A tryptophan on one of the target's helices presents its broad ring to the binder, an antibody Fv. The target is a BrnT family toxin from the Microgenomates group, possibly just one domain of it. All structures and binding outcomes here come from computation, not measurement.

Target: MTRIKIKKLVWDEWNIKHIEKHNATVREAEEAVKNFITHIKGKNGRYIAMGRSGTRLMSLVVRRISAGVYYPVSVRDSSRKERKEIYEKEKV

Starting Fv: VH: EVQLQQSGPELVKPGASVKMSCKASGYTDDLYAMHWVKQKPGQGLEWIGYILDGFDFLKYNEKFKGKATLTSDKSSSTAYMELSSLASEDSAVYYCARSFPGQYLQYWGQGTLVTVSA VL: NIMMTQSPSSLAVSAGEKVTMSCKSSQSLSNRVRPFNSLAWYQQKPGQSPKLLIYWASTRYSGVPDRFTGSGSGTDFTLTISSVQAEDLAVYYCHQSYVGYTFGGGTKLEIK

The two are predicted to dock like this:
Amino acid sequence: MTRIKIKKLVWDEWNIKHIEKHNATVREAEEAVKNFITHIKGKNGRYIAMGRSGTRLMSLVVRRISAGVYYPVSVRDSSRKERKEIYEKEKV
Amino acid sequence: EVQLQQSGPELVKPGASVKMSCKASGYTDDLYAMHWVKQKPGQGLEWIGYILDGFDFLKYNEKFKGKATLTSDKSSSTAYMELSSLASEDSAVYYCARSFPGQYLQYWGQGTLVTVSA
Amino acid sequence: NIMMTQSPSSLAVSAGEKVTMSCKSSQSLSNRVRPFNSLAWYQQKPGQSPKLLIYWASTRYSGVPDRFTGSGSGTDFTLTISSVQAEDLAVYYCHQSYVGYTFGGGTKLEIK
């Protein structure tokens, strides 16, 4: 039903360092949100937003703080299952 | 609503240690930081450190390294702080407070009074 | 280590008056990657725990009366109470969460 709309991502000292574990940057996460493709509902009230940074297919595990404002808990390359959903949405 | 319940007041001798608790209840997210804050009588607030439950991550104010030890028990939703080698300057109210990492302190406990008396 | 300086240390006003208090940080509390100012204001009434009033410098926390306004950016921040009420008797603390966590020294508000 609801299409999440990410207007802003909230970054702090912790989540900036945390996404480095997956060789992801804030710039890439911001680009993926601007090039948003789809999302799924994650565990514990979180969402997995999926989008592109260049050719890189990315998944952002985010939590809603308020309308349009989300906190990235993790940013990574999209999984095999997620890539399949992305390709279907893009019809490339 | 999240509620933070702290353990009761402590009267201790110089040189001793004390371990206090902060139990979280109500609706909680998986990701949170439990902070500890010191307030001496009639004085301001001083941040001690936090523990990020679920990621085994700790951060201390340098001033309190060696004085304070932060732990948590995820199964009981309880955070702990132990203060060692107590002296008169350690007499204070100690608050626990909860946040997202790197964010504002949204919920506060009622405080635990520690009195160090010769 | 980010230093936080609050001024004045105390003030007294009559009910209904406007109050402005200052909080200054030794470093900027935002940058291009982190555009939200990592500054919050807390109210501590006598005998009570601190209570969150304002976060991200200017966002009012749920349930906080409209008379409380946070403003400023970078290194200079202000808390304004537009029409002080008797129940506003408290110490007000600013707090940075940009690098580490630092409270200001507090501003004690008294009502004449």

That tryptophan is Trp14. Target residues have no prefix, while H: and L: mark the binder's heavy and light chains, each numbered sequentially. Every mutant is made from and compared with the parent sequence, the best design so far.

Problem: In CDR-H1, H:Asp30 hydrogen-bonds to Asn44 and H:Leu31 lies against Trp14 and Val73. In CDR-H3, H:Phe100 rests on Arg63. What follows from H:p.Asp30Asn, H:p.Leu31Arg and H:p.Phe100Ile?

Solution: The mutant is a far poorer predicted binder, with no reliable placement on the target. Removing an acid and adding a base near Arg46 and Arg63 may cause repulsion, though no change is tested alone.

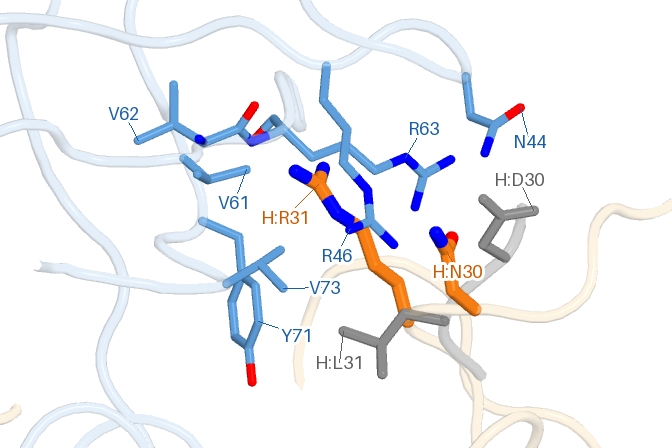
H:p.Leu31Arg and H:p.Asp30Asn, overlaid on the parent pose near Asn44, Arg46 and Arg63, with old side chains gray, new ones orange and target residues blue. The close-ups each come from a single predicted structure, whose polar contacts are dashed; the text follows the consensus of the predictions, so the two can differ.

Problem: H:Asp29 in CDR-H1 forms a salt bridge with Arg63, H:Pro101 in CDR-H3 meets Trp14, and L:Val33 in CDR-L1 meets Val26. How do H:p.Asp29Glu, H:p.Pro101Thr and L:p.Val33Arg fare?

Solution: They leave the design far inferior by the score, its pose uncertain. Glutamate keeps the charge, so arginine facing a greasy valine is one suspect, but the other changes cannot be cleared.

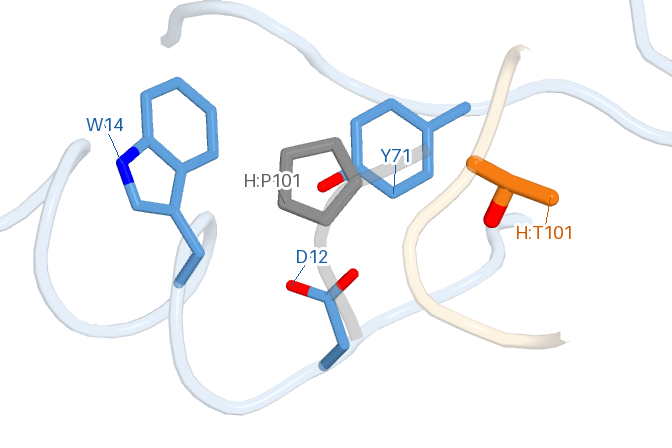
H:p.Pro101Thr, overlaid on the parent pose beside Asp12, Trp14 and Tyr71.

Problem: H:Asp30 bonds to Asn44, H:Gly102 in CDR-H3 grazes Asp12, and L:Trp56 in CDR-L2 covers Val10, Ile65 and Val69. What about H:p.Asp30Asn, H:p.Gly102Arg and L:p.Trp56Met?

Solution: A much poorer predicted binder results, and no dependable complex emerges. Arginine might pair with Asp12 in principle, but the loop may lack room for it, and methionine offers less hydrophobic cover than tryptophan.

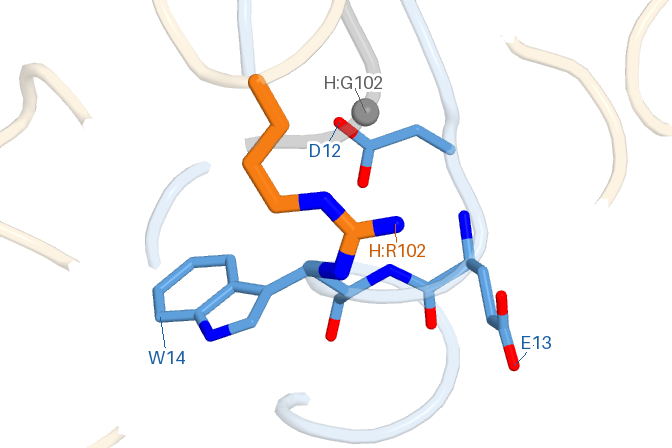
H:p.Gly102Arg with Asp12, Glu13 and Trp14.

Problem: In CDR-H2, H:Phe55 sits against Trp14 and His18, and H:Lys59 pairs with Glu13. H:Phe100 rests on Arg63. What do H:p.Phe55Leu, H:p.Lys59Met and H:p.Phe100Ser do?

Solution: By the score this mutant is greatly inferior, and it finds no convincing pose. It gives up aromatic rings and a salt-bridging charge at once, any of which could matter.

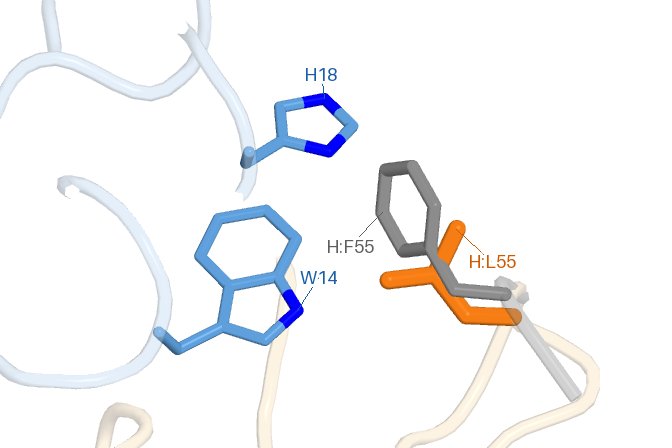
H:p.Phe55Leu, overlaid on the parent pose next to Trp14 and His18.

Problem: H:Asp29 engages Arg63, H:Asp30 engages Asn44, and H:Gly102 just reaches Asp12. Where do H:p.Asp29Trp, H:p.Asp30Leu and H:p.Gly102Asp lead?

Solution: They give a far poorer predicted binder that cannot be placed with confidence. The electrostatics plausibly suffer at both ends, since acids leave a basic patch while a new one arrives beside Asp12.

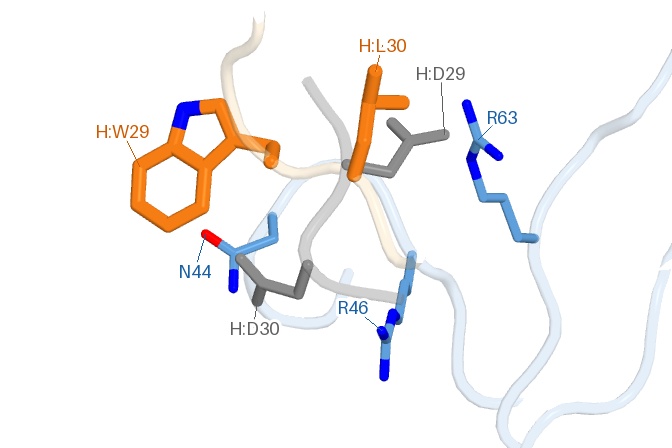
H:p.Asp29Trp and H:p.Asp30Leu, overlaid on the parent pose by Asn44, Arg46 and Arg63.

Problem: In CDR-H3, H:Phe100 lies on Arg63 and H:Tyr104 brushes Ile65. L:Phe36 in CDR-L1 spans Lys8, Val10 and Val69. What comes of H:p.Phe100Val, H:p.Tyr104Pro and L:p.Phe36Trp?

Solution: The design is markedly inferior by the score, with no trustworthy pose. Proline could distort the loop, valine covers less surface, and tryptophan may crowd the target's strand. Their effects cannot be separated.

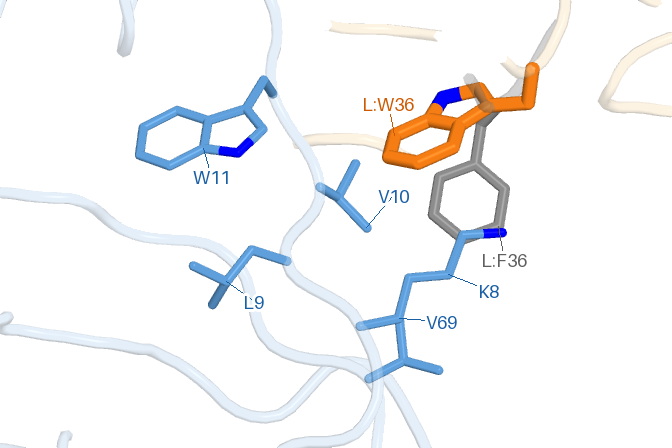
L:p.Phe36Trp with Lys8, Val10, Trp11 and Val69.

Problem: H:Leu31 contacts Trp14 and Val73. What happens with H:p.Leu31Ile alone?

Solution: The score is about level, and the parent sequence stays. Isoleucine meets the same residues, suggesting that this spot accepts either branching pattern in a hydrophobic side chain of this size.

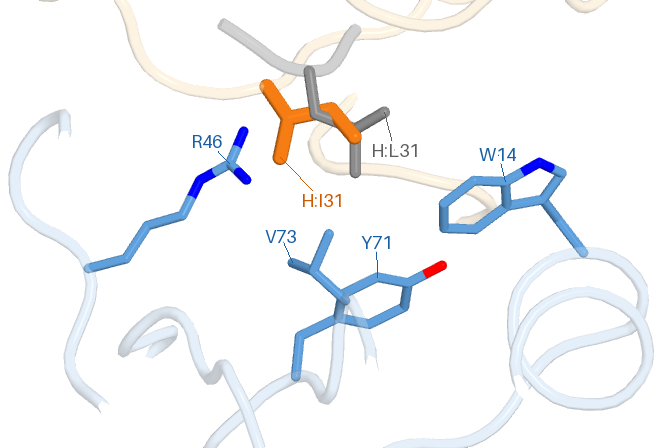
H:p.Leu31Ile among Trp14, Arg46, Tyr71 and Val73.

Problem: H:Leu52 in CDR-H2 touches Trp14, H:Gln103 in CDR-H3 hydrogen-bonds to Asp12, and L:Val99 in CDR-L3 skims Glu13. What is the effect of H:p.Leu52Met, H:p.Gln103Leu and L:p.Val99Ser?

Solution: This is a better predicted binder, and it becomes the parent sequence. H:Met52 stays on Trp14, L:Ser99 still skims Glu13, and H:Leu103 trades the hydrogen bond for light contact with Val10, Asp12 and Ile65. H:Phe55 gains Val73 and H:Phe100 gains Tyr71, while H:Pro101 leaves Trp14 and L:Phe36 leaves Val69. The interface may settle more snugly on the strands, but the credit belongs to the set.

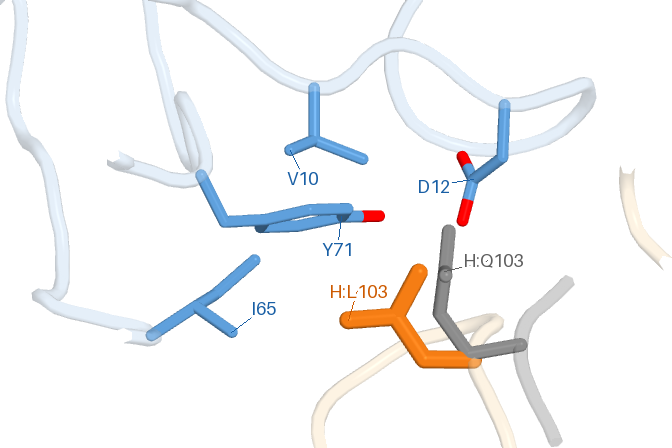
H:p.Gln103Leu with Val10, Asp12, Ile65 and Tyr71.

Problem: H:Phe55 now contacts Trp14, His18 and Val73. Its CDR-H2 neighbour H:Phe57 lies on Trp14, and L:Trp56 on Val10. How do H:p.Phe55Met, H:p.Phe57Tyr and L:p.Trp56Met compare?

Solution: The mutant is inferior by the score. H:Tyr57 keeps Trp14, but H:Met55 makes no lasting contact and L:Met56 only grazes Val10. Flexible methionines probably replace these broad rings poorly.

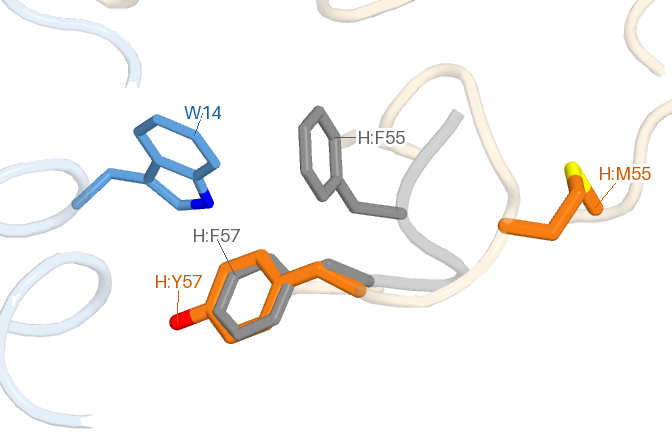
H:p.Phe55Met and H:p.Phe57Tyr beside Trp14, with the parent binder overlaid on the mutant's pose.

Problem: H:Met52 leans on Trp14. What does H:p.Met52Tyr do by itself?

Solution: It makes a far poorer predicted binder. Tyrosine still touches Trp14, and H:Leu31 picks up Arg63, so the contacts do not explain the drop. A rigid ring may fit badly where leucine and methionine are accommodated.

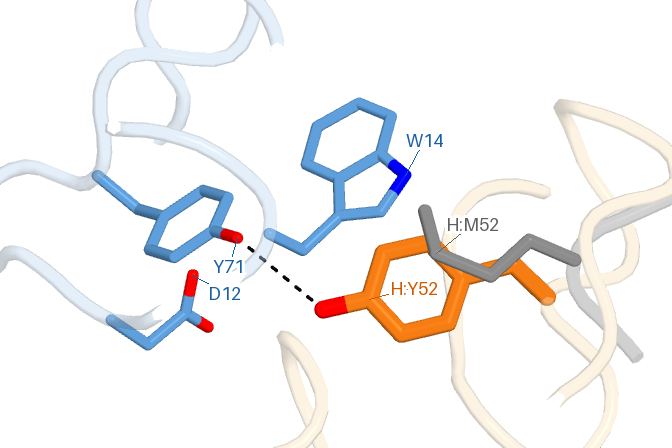
H:p.Met52Tyr with Asp12, Trp14 and Tyr71.

Problem: In this parent, H:Asp30 bonds to Asn44 and forms salt bridges with Arg46 and Arg63. H:Tyr50 in CDR-H2 brushes Trp14, and L:Phe36 lies on Lys8 and Val10. What of H:p.Asp30Thr, H:p.Tyr50Asn and L:p.Phe36Tyr?

Solution: Together they yield a poorer predicted binder. Neither H:Thr30 nor H:Asn50 holds a steady contact. L:Tyr36 keeps Val10 and hydrogen-bonds to the Trp11 backbone, but loses Lys8. The new bond apparently cannot offset the losses, notably the salt bridges.

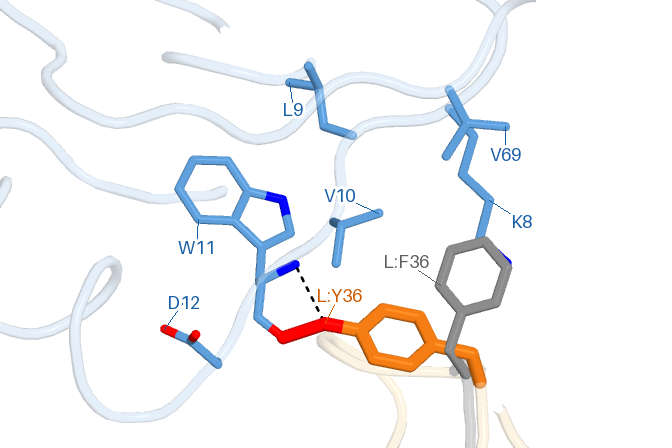
L:p.Phe36Tyr with Lys8, Val10, Trp11 and Asp12.

Problem: L:Arg34 in CDR-L1 hydrogen-bonds to the Trp11 backbone and lies along Trp11, Asp12 and Ile16. How does L:p.Arg34Tyr fare?

Solution: This single change leaves the design far inferior by the score, without a credible pose. Arginine's reach, hydrogen-bond donors and positive charge probably suit this acidic stretch in a way tyrosine cannot copy.

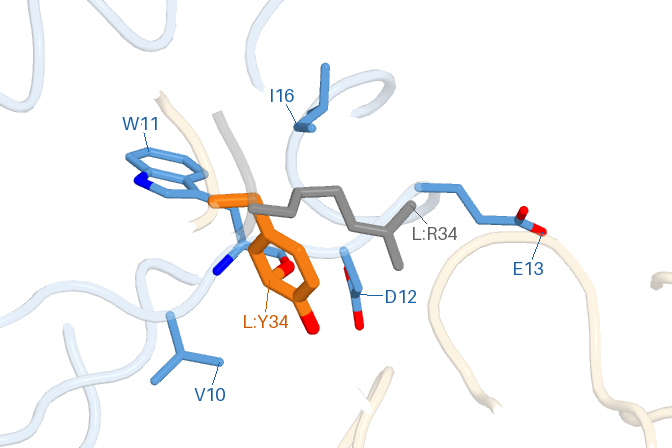
L:p.Arg34Tyr beside Trp11, Asp12, Glu13 and Ile16.

Problem: H:Gly102 grazes Asp12, L:Val33 meets Val26, and L:Arg34 runs along Trp11, Asp12 and Ile16. What results from H:p.Gly102Ala, L:p.Val33Pro and L:p.Arg34Glu?

Solution: Again the mutant is a much poorer predicted binder, with its position unresolved. Losing the arginine could be enough, as the previous mutant suggests, and glutamate may also repel Asp12. The other changes remain unjudged individually.

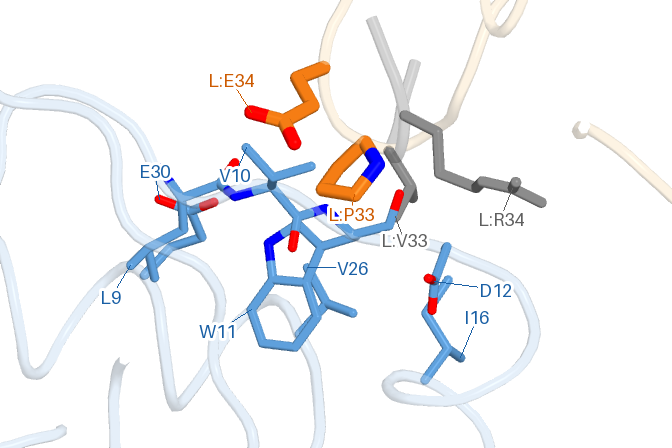
L:p.Arg34Glu and L:p.Val33Pro, overlaid on the parent pose near Trp11, Asp12, Ile16 and Val26.

Problem: H:Met52 sits against Trp14. What follows from H:p.Met52Glu?

Solution: The design is far inferior by the score, and no firm pose is found. Burying a carboxylate against the indole probably costs hydration with little in return. Along with the tyrosine result, this points to a need for a nonpolar, non-aromatic side chain.

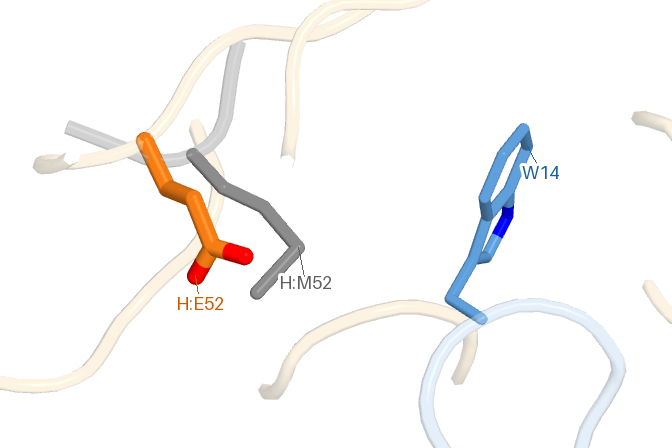
H:p.Met52Glu next to Trp14.

Problem: H:Pro101 rests on Tyr71 in the current parent. What does H:p.Pro101Gly bring?

Solution: It gives a better predicted binder and the new parent sequence. Glycine only brushes Asp12 and Tyr71, but CDR-H1 rearranges its contacts: H:Asp29 gains a salt bridge with Arg46, H:Leu31 gains Trp14 and Arg46, and H:Asp30 releases Asn44. Removing proline's bulk and constraint may let neighbouring loops seat better. The earlier threonine came with other changes, so it says little about this.

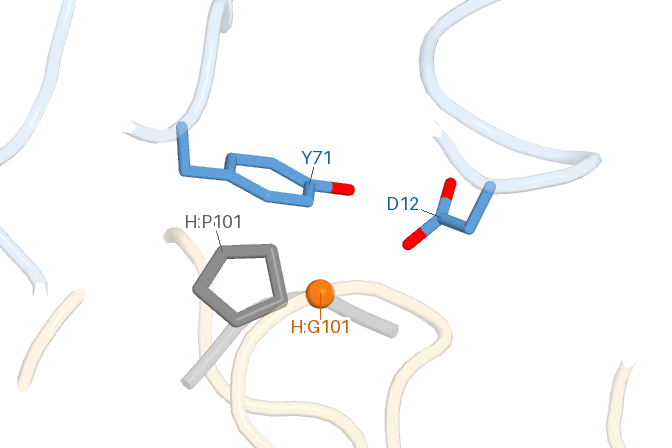
H:p.Pro101Gly with Asp12 and Tyr71.

Problem: H:Phe55 contacts Trp14, His18 and Val73, H:Phe57 contacts Trp14, and H:Phe100 covers Arg63, Ile65 and Tyr71. How do H:p.Phe55Tyr, H:p.Phe57Tyr and H:p.Phe100Leu perform?

Solution: The mutant is inferior by the score. H:Tyr57 keeps Trp14 and adds hydrogen bonds to His18 and Lys21, but H:Tyr55 loses Val73 and H:Leu100 loses Ile65. The lost hydrophobic packing may outweigh the polar gains.

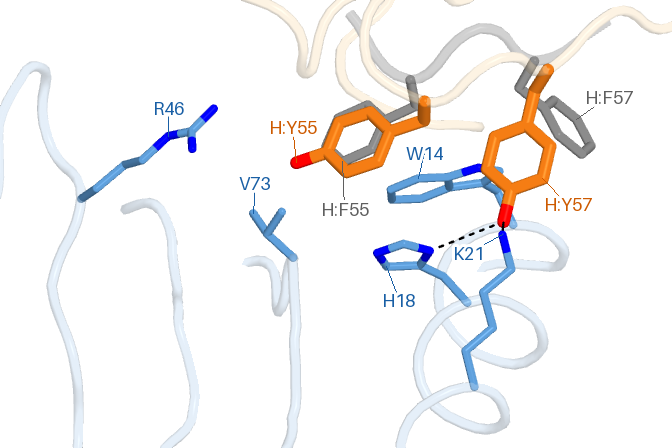
H:p.Phe55Tyr and H:p.Phe57Tyr with Trp14, His18, Lys21 and Val73.

The best design overall carries H:p.Leu52Met, H:p.Pro101Gly, H:p.Gln103Leu and L:p.Val99Ser. It is a far better predicted binder than the start, with moderate confidence in its modelled interface.

Final Fv: VH: EVQLQQSGPELVKPGASVKMSCKASGYTDDLYAMHWVKQKPGQGLEWIGYIMDGFDFLKYNEKFKGKATLTSDKSSSTAYMELSSLASEDSAVYYCARSFGGLYLQYWGQGTLVTVSA VL: NIMMTQSPSSLAVSAGEKVTMSCKSSQSLSNRVRPFNSLAWYQQKPGQSPKLLIYWASTRYSGVPDRFTGSGSGTDFTLTISSVQAEDLAVYYCHQSYSGYTFGGGTKLEIK

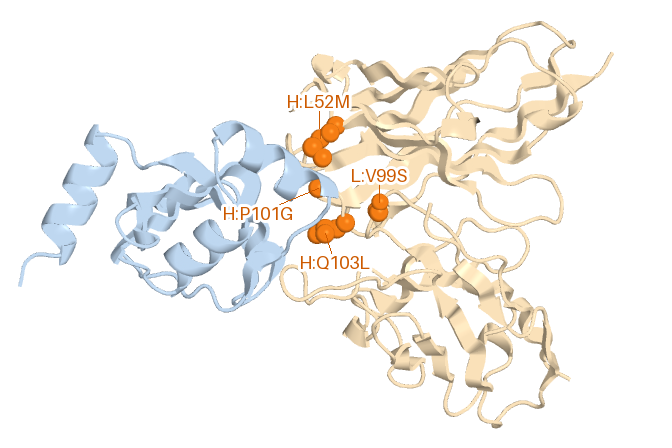
The whole final complex, with the target pale blue, the binder pale orange and side chains that differ from the start shown as orange spheres.

The predictions favor a hydrophobic collar around Trp14: leucine or isoleucine at H:31, methionine or leucine at H:52, and phenylalanines at H:55 and H:57. On the target's strands, they favor H:Phe100 across Arg63, Ile65 and Tyr71, with H:Leu103, L:Phe36 and L:Trp56 around Val10. Nearby, L:Val33 meets Val26.

Complementary charges flank this packing. H:Asp29 and H:Asp30 face the basic patch of Arg46 and Arg63, H:Lys59 pairs with Glu13, and L:Arg34 lies by Asp12 and Ile16. Glycine is preferred to proline at H:101, and in the final model the backbone of H:Gly102 hydrogen-bonds to Asp12.

The clearest things to avoid, each shown by a single change, are tyrosine or glutamate at H:52 and tyrosine in place of L:Arg34. On evidence from combined changes only, the predictions also disfavor removing the CDR-H1 acids, adding a side chain at H:102, or shrinking the aromatic residues that cover the site.